Researcher: The starting design is a 74-residue minibinder: SEAERLERRRREEAAEVYEIVRKVVAEAKAKGREPDVEFAVQDMLERLLPDPLAPEELRRLVDEYSRRIRAELQ

Its target is the bacterial hydroxyacylglutathione hydrolase GloC: MPVLVKGVVVSPFQSNCYLVVCPTTREAIVVDPGDEAPRILEMIDAHGVTVKAIVATHGHLDHVLAVSPLKAATGAPFLMPEGDWELAAHAHEMAGFYGWQADPVPSPDAFLHEGDTVAVGALTLSVLSVPGHTPDHIALYLSEPPGHLFCGDVLFAGSVGRTDLPGGDWATLQRSLQRLMALPDETIVYPGHGPKTTIGRERMTNPFLAR

Modelled complex:
């Protein structure tokens, strides 16, 4: 059965927050709730879904700052990659440098590792380790045709994640990108910023990947 | 020329980042908070620009944008 994916662009960083829905069960997860919890909750309410998990692909502030208020509103557990928790734990302090007031990101209810799965009703997303932008960045992959990849800040339409922030590493990101390029061409890519794309398009045209 | 188009686009991208940072700082100050303007400018330039800046150019833009923001929002 098809998955329903909805997105909202939040924060001055213009990060994508995704709602991933199993239409059959009306269960959902929220991916990368970066800011503006009221707007994210409006999206949830508009689709009449039960949120079963809040997942962060990585620990940068623009993907995690709404976790606390969303967890309070939905009761859903918070999941993220273990090696990125140090970044997320300090996200509210980073927001403080901008003069924002933000709740601390709560400790995750569980950590996600390579090979773990996240259920969305009758659907199952696989956790892929894709470090390089951050030390323990993950992606969520649903193989249900055409394929759906939630890759945070690893791959963008026409670009890739930067690696010059603390914890970044270009050689590591290159290996992660090559792993993602092995996915089927039709796989829809839902990046942390900017428009969606496909693996096939990026393999052919992305300047950081095409040779 | 393509070189002239690229340089113009880079200037436009940096100017877009400036306006985002200025708005963020202005909102924080309106709420009685004191953002770290240099940090905010540098962090947003590093995060929002599609291509990384050379270190000297980054330092120059951080200095320029921080001075402009402080002058505007006194």
């Amino acid at each position: 059965m098809p998955v329903l994916v909805k997105g909202v662009v939040v924060s001055p960083f213009q990060s994508n927050c995704y709602l991933v829905v199993c239409p059959t069960t009306r269960e959902a997860i929220v991916v990368d709730p970066g800011d503006e919890a009221p707007r994210i909750l409006e999206m949830i309410d508009a689709h009449g879904v039960t949120v079963k998990a809040i997942v962060a692909t990585h620990g940068h502030l623009d993907h995690v700052l709404a976790v606390s208020p969303l967890k309070a509103a939905t009761g859903a557990p918070f999941l993220m990659p273990e090696g990125d928790w140090e970044l997320a734990a300090h996200a509210h302090e980073m927001a403080g440098f901008y003069g924002w007031q933000a709740d601390p990101v709560p400790s995750p209810d569980a950590f996600l590792h390579e090979g773990d799965t996240v259920a969305v009703g009758a659907l199952t997303l696989s956790v892929l380790s894709v470090p390089g932008h951050t030390p323990d960045h993950i992606a969520l992959y649903l193989s249900e045709p055409p394929g759906h990849l939630f890759c945070g800040d690893v791959l963008f339409a026409g670009s890739v994640g930067r690696t010059d922030l603390p914890g970044g590493d270009w050689a590591t990101l290159q290996r992660s990108l090559q792993r993602l390029m092995a996915l089927p061409d039709e796989t829809i890519v839902y990046p942390g910023h900017g428009p969606k794309t496909t693996i096939g398009r990026e393999r052919m045209t992305n300047p950081f990947l095409a040779r | 020329s393509e070189a002239e188009r690229l340089e113009r686009r880079r200037r436009e991208e940096a100017a877009e980042v400036y306006e985002i940072v200025r708005k963020v700082v202005a909102e924080a100050k309106a709420k009685g908070r004191e953002p770290d303007v240099e940090f905010a400018v540098q962090d947003m330039l590093e995060r929002l620009l599609p291509d990384p800046l050379a270190p000297e150019e980054l330092r120059r833009l951080v200095d320029e944008y921080s001075r402009r923001i402080r002058a505007e929002l006194q």

How does it sit?

Modeller: All structures and binding effects here are computed, not measured. The binder's first helix meets target P12 and the Y98–W100 stretch, and the following loop reaches target F97 to Q101. Its second helix runs across target M94, F97, Y98 and F13 towards R162 and L165. This is our template, replaced whenever a mutant does better.

Researcher: Could F39→W boost affinity?

Modeller: No, it likely reduces binding. Binder F39 rests against target M94, F97 and Y98, while the mutant has no reliable pose. The larger indole may not fit there.

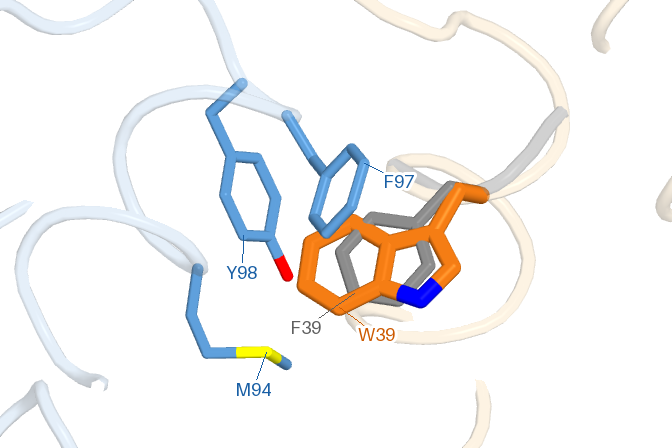
F39→W overlaid on the template's pose near target M94, F97 and Y98, with the old side chain gray, the new one orange and target residues blue. Only one of the repeated predictions is pictured each time, with dashes for its possible hydrogen bonds; a bond that most other predictions lack is treated as absent in the text.

Researcher: How does R33→T + L45→E affect recognition?

Modeller: Predicted recognition suffers, and the pose becomes uncertain. Binder R33 touches target G99 and hydrogen-bonds to Q101, a long reach for threonine. Binder L45 only grazes target R162, but either mutation could be responsible.

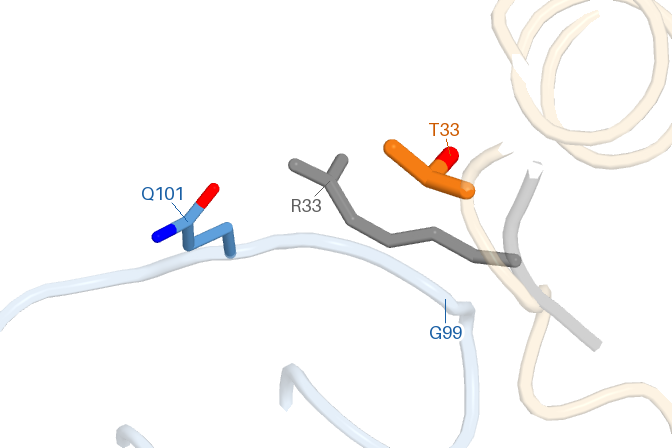
R33→T overlaid on the template's pose near target G99 and Q101.

Researcher: What's M44→F likely to do to binding?

Modeller: Likely enhance it. The methionine touches target F13 and Y98; phenylalanine keeps both and adds P12 and W100, though binder V24 loses contact with Y98. A flat hydrophobic ring seems to suit this cluster of rings. This becomes the template.

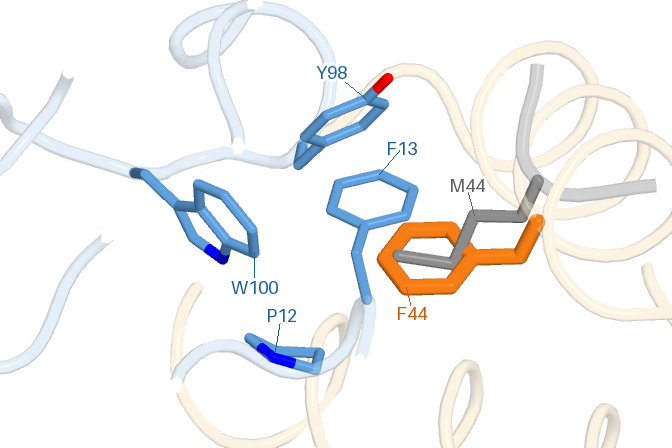
M44→F among target P12, F13, Y98 and W100.

Researcher: Say we engineer in P35→I. Gain, loss or no real change?

Modeller: A large predicted loss. Binder P35 lies against target Y98, and the isoleucine mutant cannot be placed reliably. Proline's rigidity may hold the loop in its binding shape.

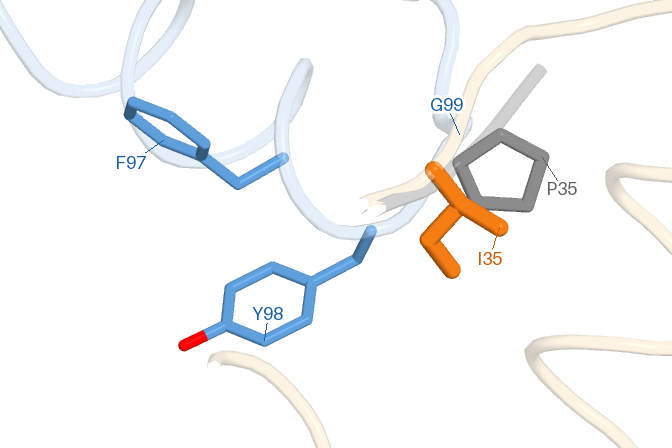
P35→I beside target F97, Y98 and G99.

Researcher: Does E46→V + A54→P compromise recognition?

Modeller: No, predicted recognition improves, and both enter the template. Binder position 46 keeps its backbone hydrogen bond to target R162, and valine adds contact with L165. Binder L49 gains a backbone hydrogen bond to R162. Removing a negative charge that starts out near target D164 may help. Binder position 54 has no steady contact either way, but proline could stiffen its loop, so the credit can't be assigned.

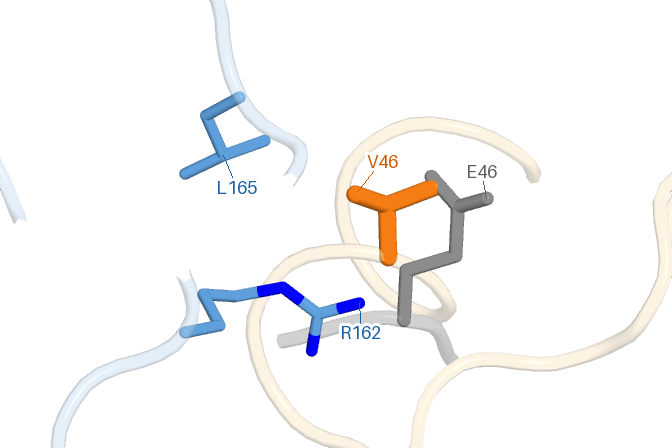
E46→V near target R162 and L165.

Researcher: Is D36→K likely to hurt the interaction?

Modeller: Yes, it likely hurts badly, leaving no dependable pose. Binder D36 forms a backbone-to-backbone hydrogen bond with target F97. Lysine has the same backbone atoms, so perhaps aspartate's side chain helps position them.

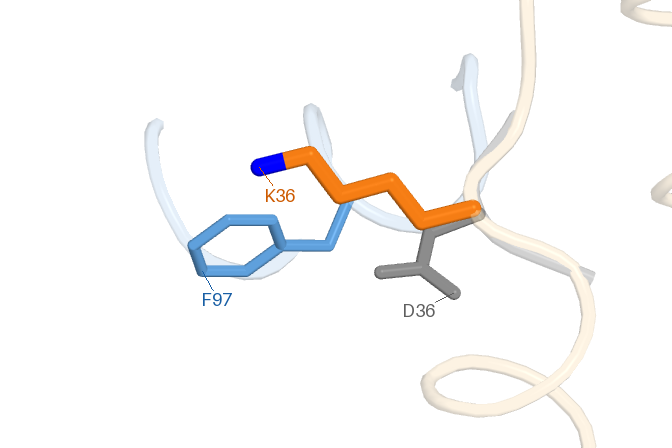
D36→K beside target F97.

Researcher: Could F39→V strengthen binding?

Modeller: No, it likely weakens it. Valine keeps target F97 but loses M94 and Y98. With tryptophan also faring worse, phenylalanine appears well matched in size and shape.

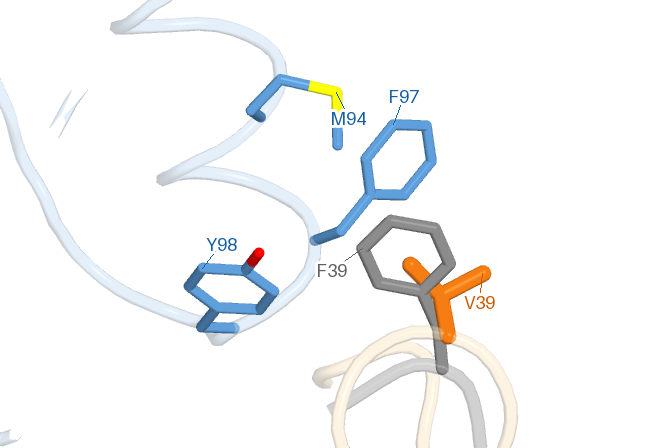
F39→V facing target M94, F97 and Y98.

Researcher: What is the effect of A26→L on recognition?

Modeller: Predicted recognition improves, so the template takes L26. Neither alanine nor leucine touches the target consistently at this position in the binder's first helix, so contacts don't explain the gain.

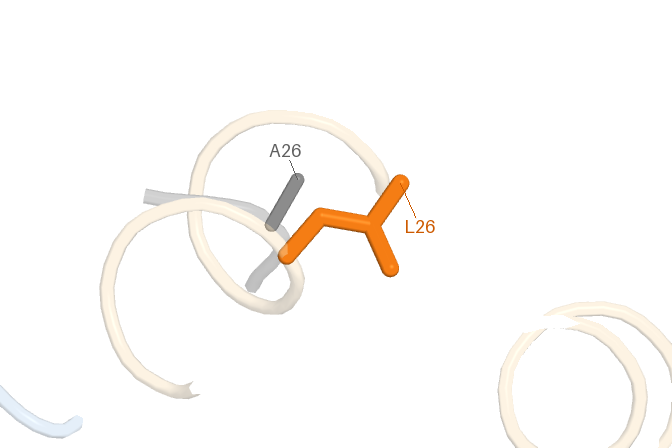
A26→L, with no target residue close enough to draw.

Researcher: What's F44→Y + L49→I likely to do?

Modeller: Likely diminish binding sharply, with no trustworthy pose. Tyrosine may bury a polar hydroxyl where binder F44 meets target P12, F13, Y98 and W100. Binder L49 only brushes target R162 in this template, but a branched isoleucine could also disturb its loop.

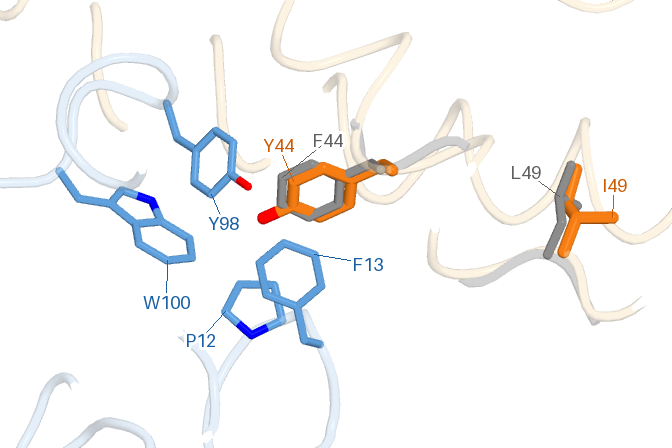
F44→Y + L49→I overlaid on the template's pose, with target P12, F13, Y98 and W100.

Researcher: Say we introduce A28→M. Gain, loss or neither?

Modeller: A large predicted loss. Binder A28 sits against target G99, and the mutant has no convincing placement. Such a close approach to the target's backbone probably leaves no room for methionine.

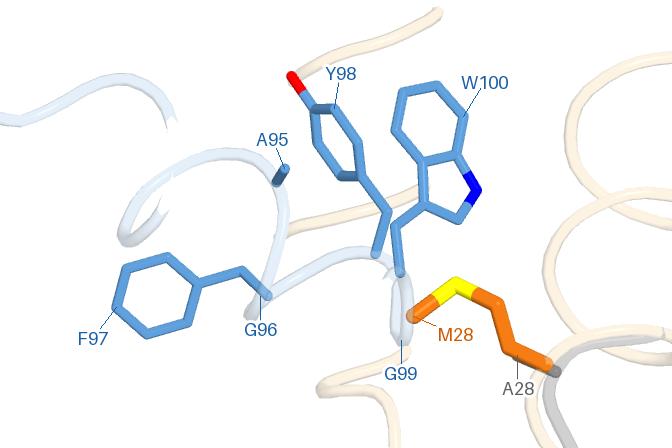
A28→M overlaid on the template's pose near target Y98, G99 and W100.

Researcher: Does R33→L + D43→M compromise recognition?

Modeller: Yes, severely in the prediction, and the pose is unresolved. In the template, binder R33 hydrogen-bonds to target Q101 and the G99 backbone, and binder D43 to target Y98. Neither hydrophobic replacement can make those bonds, though their separate costs are unknown.

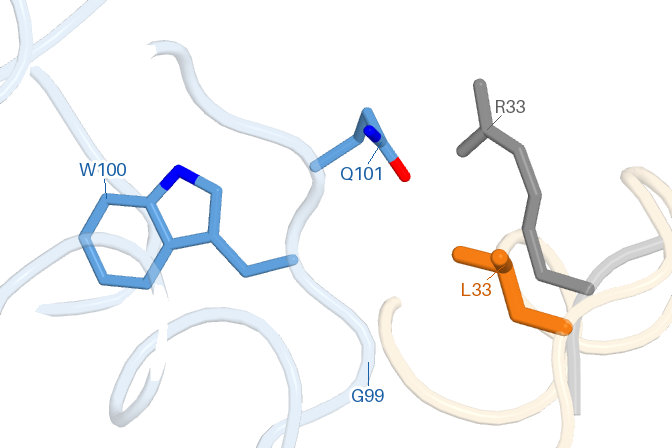
R33→L near target G99, W100 and Q101.

Researcher: Would R47→I + L48→K hurt the interaction?

Modeller: Yes, it likely hurts greatly, and no clear pose emerges. Binder R47 lies against target F13 and L165, and binder L48 against F13. Isoleucine may lack arginine's reach, while lysine brings a charge to a hydrophobic contact. Either could matter.

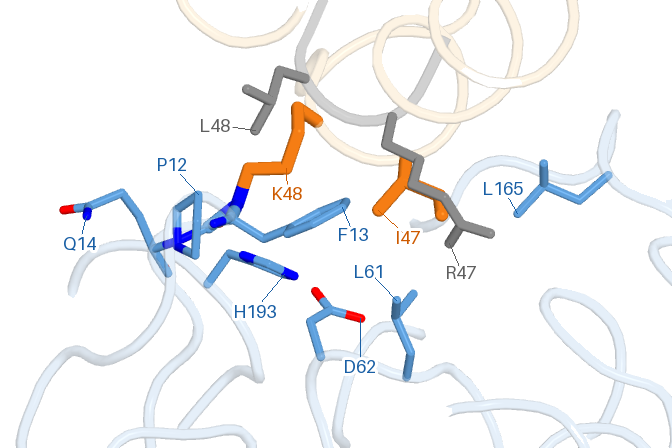
R47→I + L48→K near target P12, F13 and L165.

Researcher: Could I20→M + L48→M raise affinity?

Modeller: No, it likely lowers it substantially. Binder position 20 still skims target P12, now Q14 too, and position 48 still contacts target F13. Such similar contacts don't account for the drop.

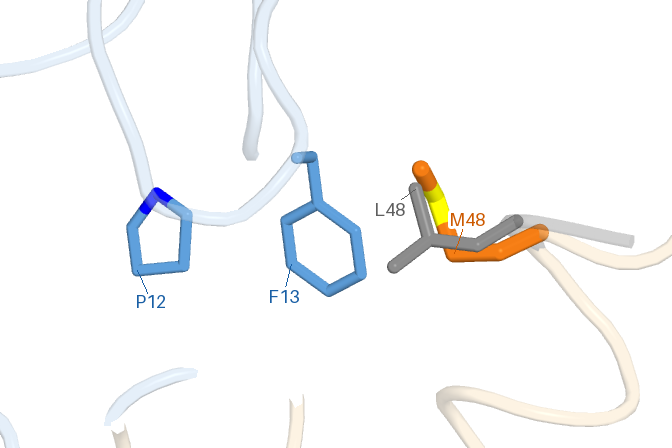
L48→M beside target P12 and F13.

Researcher: How does V24→L + F39→Q affect recognition?

Modeller: Predicted recognition suffers greatly. Binder L24 keeps target P12 and W100 and adds Y98, but binder Q39 loses M94 and F97 and hardly reaches Y98. Given the other mutants at 39, losing that ring is the likelier cause, though leucine isn't tested alone.

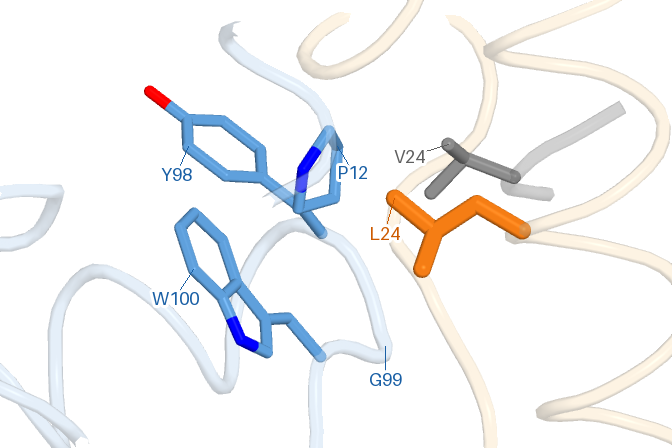
V24→L near target P12, Y98, G99 and W100.

Researcher: What's R33→S + V46→E likely to do?

Modeller: Likely diminish binding steeply, with the pose in doubt. Serine is probably too short for the hydrogen bonds binder R33 makes to target G99 and Q101. Binder V46 bonds to target R162 through its backbone, and glutamate may restore repulsion from target D164. The effects can't be separated.

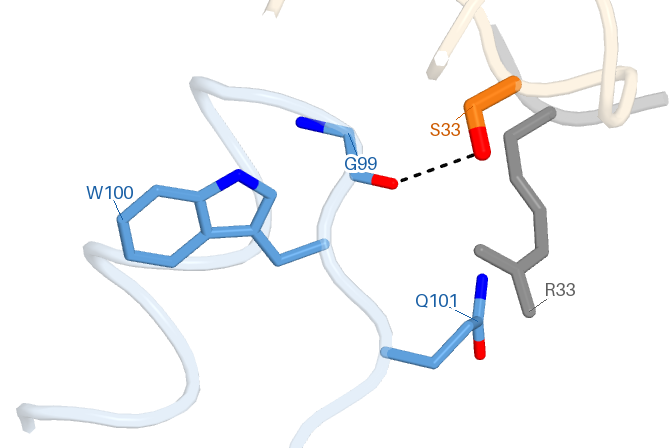
R33→S near target G99, W100 and Q101.

Researcher: Say we make D43→F. Gain, loss or no real change?

Modeller: A predicted loss. Phenylalanine touches target F13, L61, M94 and Y98, but gives up aspartate's hydrogen bond to Y98. Binder V24 regains contact with Y98 while binder F39 loses it. The extra hydrophobic contact apparently doesn't repay the lost bond and altered packing.

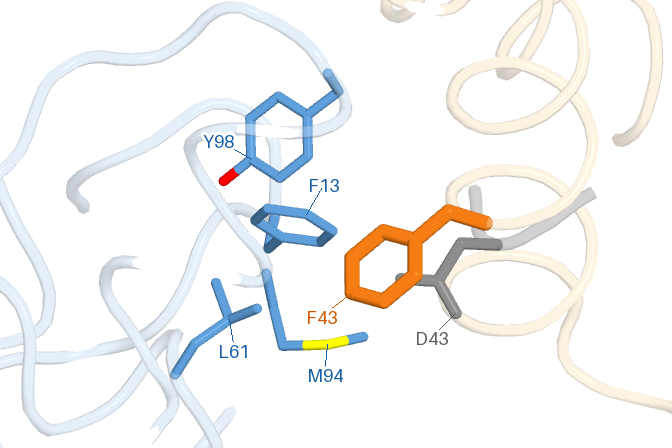
D43→F among target F13, L61, M94 and Y98.

Researcher: Which design comes out best overall?

Modeller: The one carrying A26→L + M44→F + E46→V + A54→P. It is predicted to bind far better than the start, with a confidently modelled interface.

Its sequence is: SEAERLERRRREEAAEVYEIVRKVVLEAKAKGREPDVEFAVQDFLVRLLPDPLPPEELRRLVDEYSRRIRAELQ

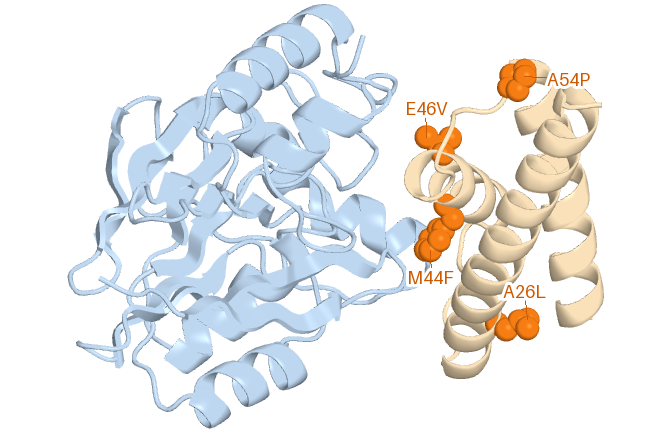
The final complex, with the target pale blue, the binder pale orange and side chains that differ from the start as orange spheres.

Researcher: What does this target want from a binder?

Modeller: The predictions favor phenylalanine at binder 44, against target P12, F13, Y98 and W100, and at binder 39, against target M94, F97 and Y98. Around these, they favor a small residue at 28 facing target G99, proline at 35, aspartate at 36, and a hydrogen-bonding aspartate at 43 for target Y98.

With less certainty, since the evidence comes from paired mutations, they favor binder R33 reaching target G99 and Q101, binder R47 and L48 covering target F13, and uncharged V46 by target R162. Binder L26 and P54 stay without steady contacts.

The predictions disfavor resizing the side chain at 39, adding bulk at 28, altering the loop at 35 or 36, and trading the hydrogen bond at 43 for more hydrophobic contact.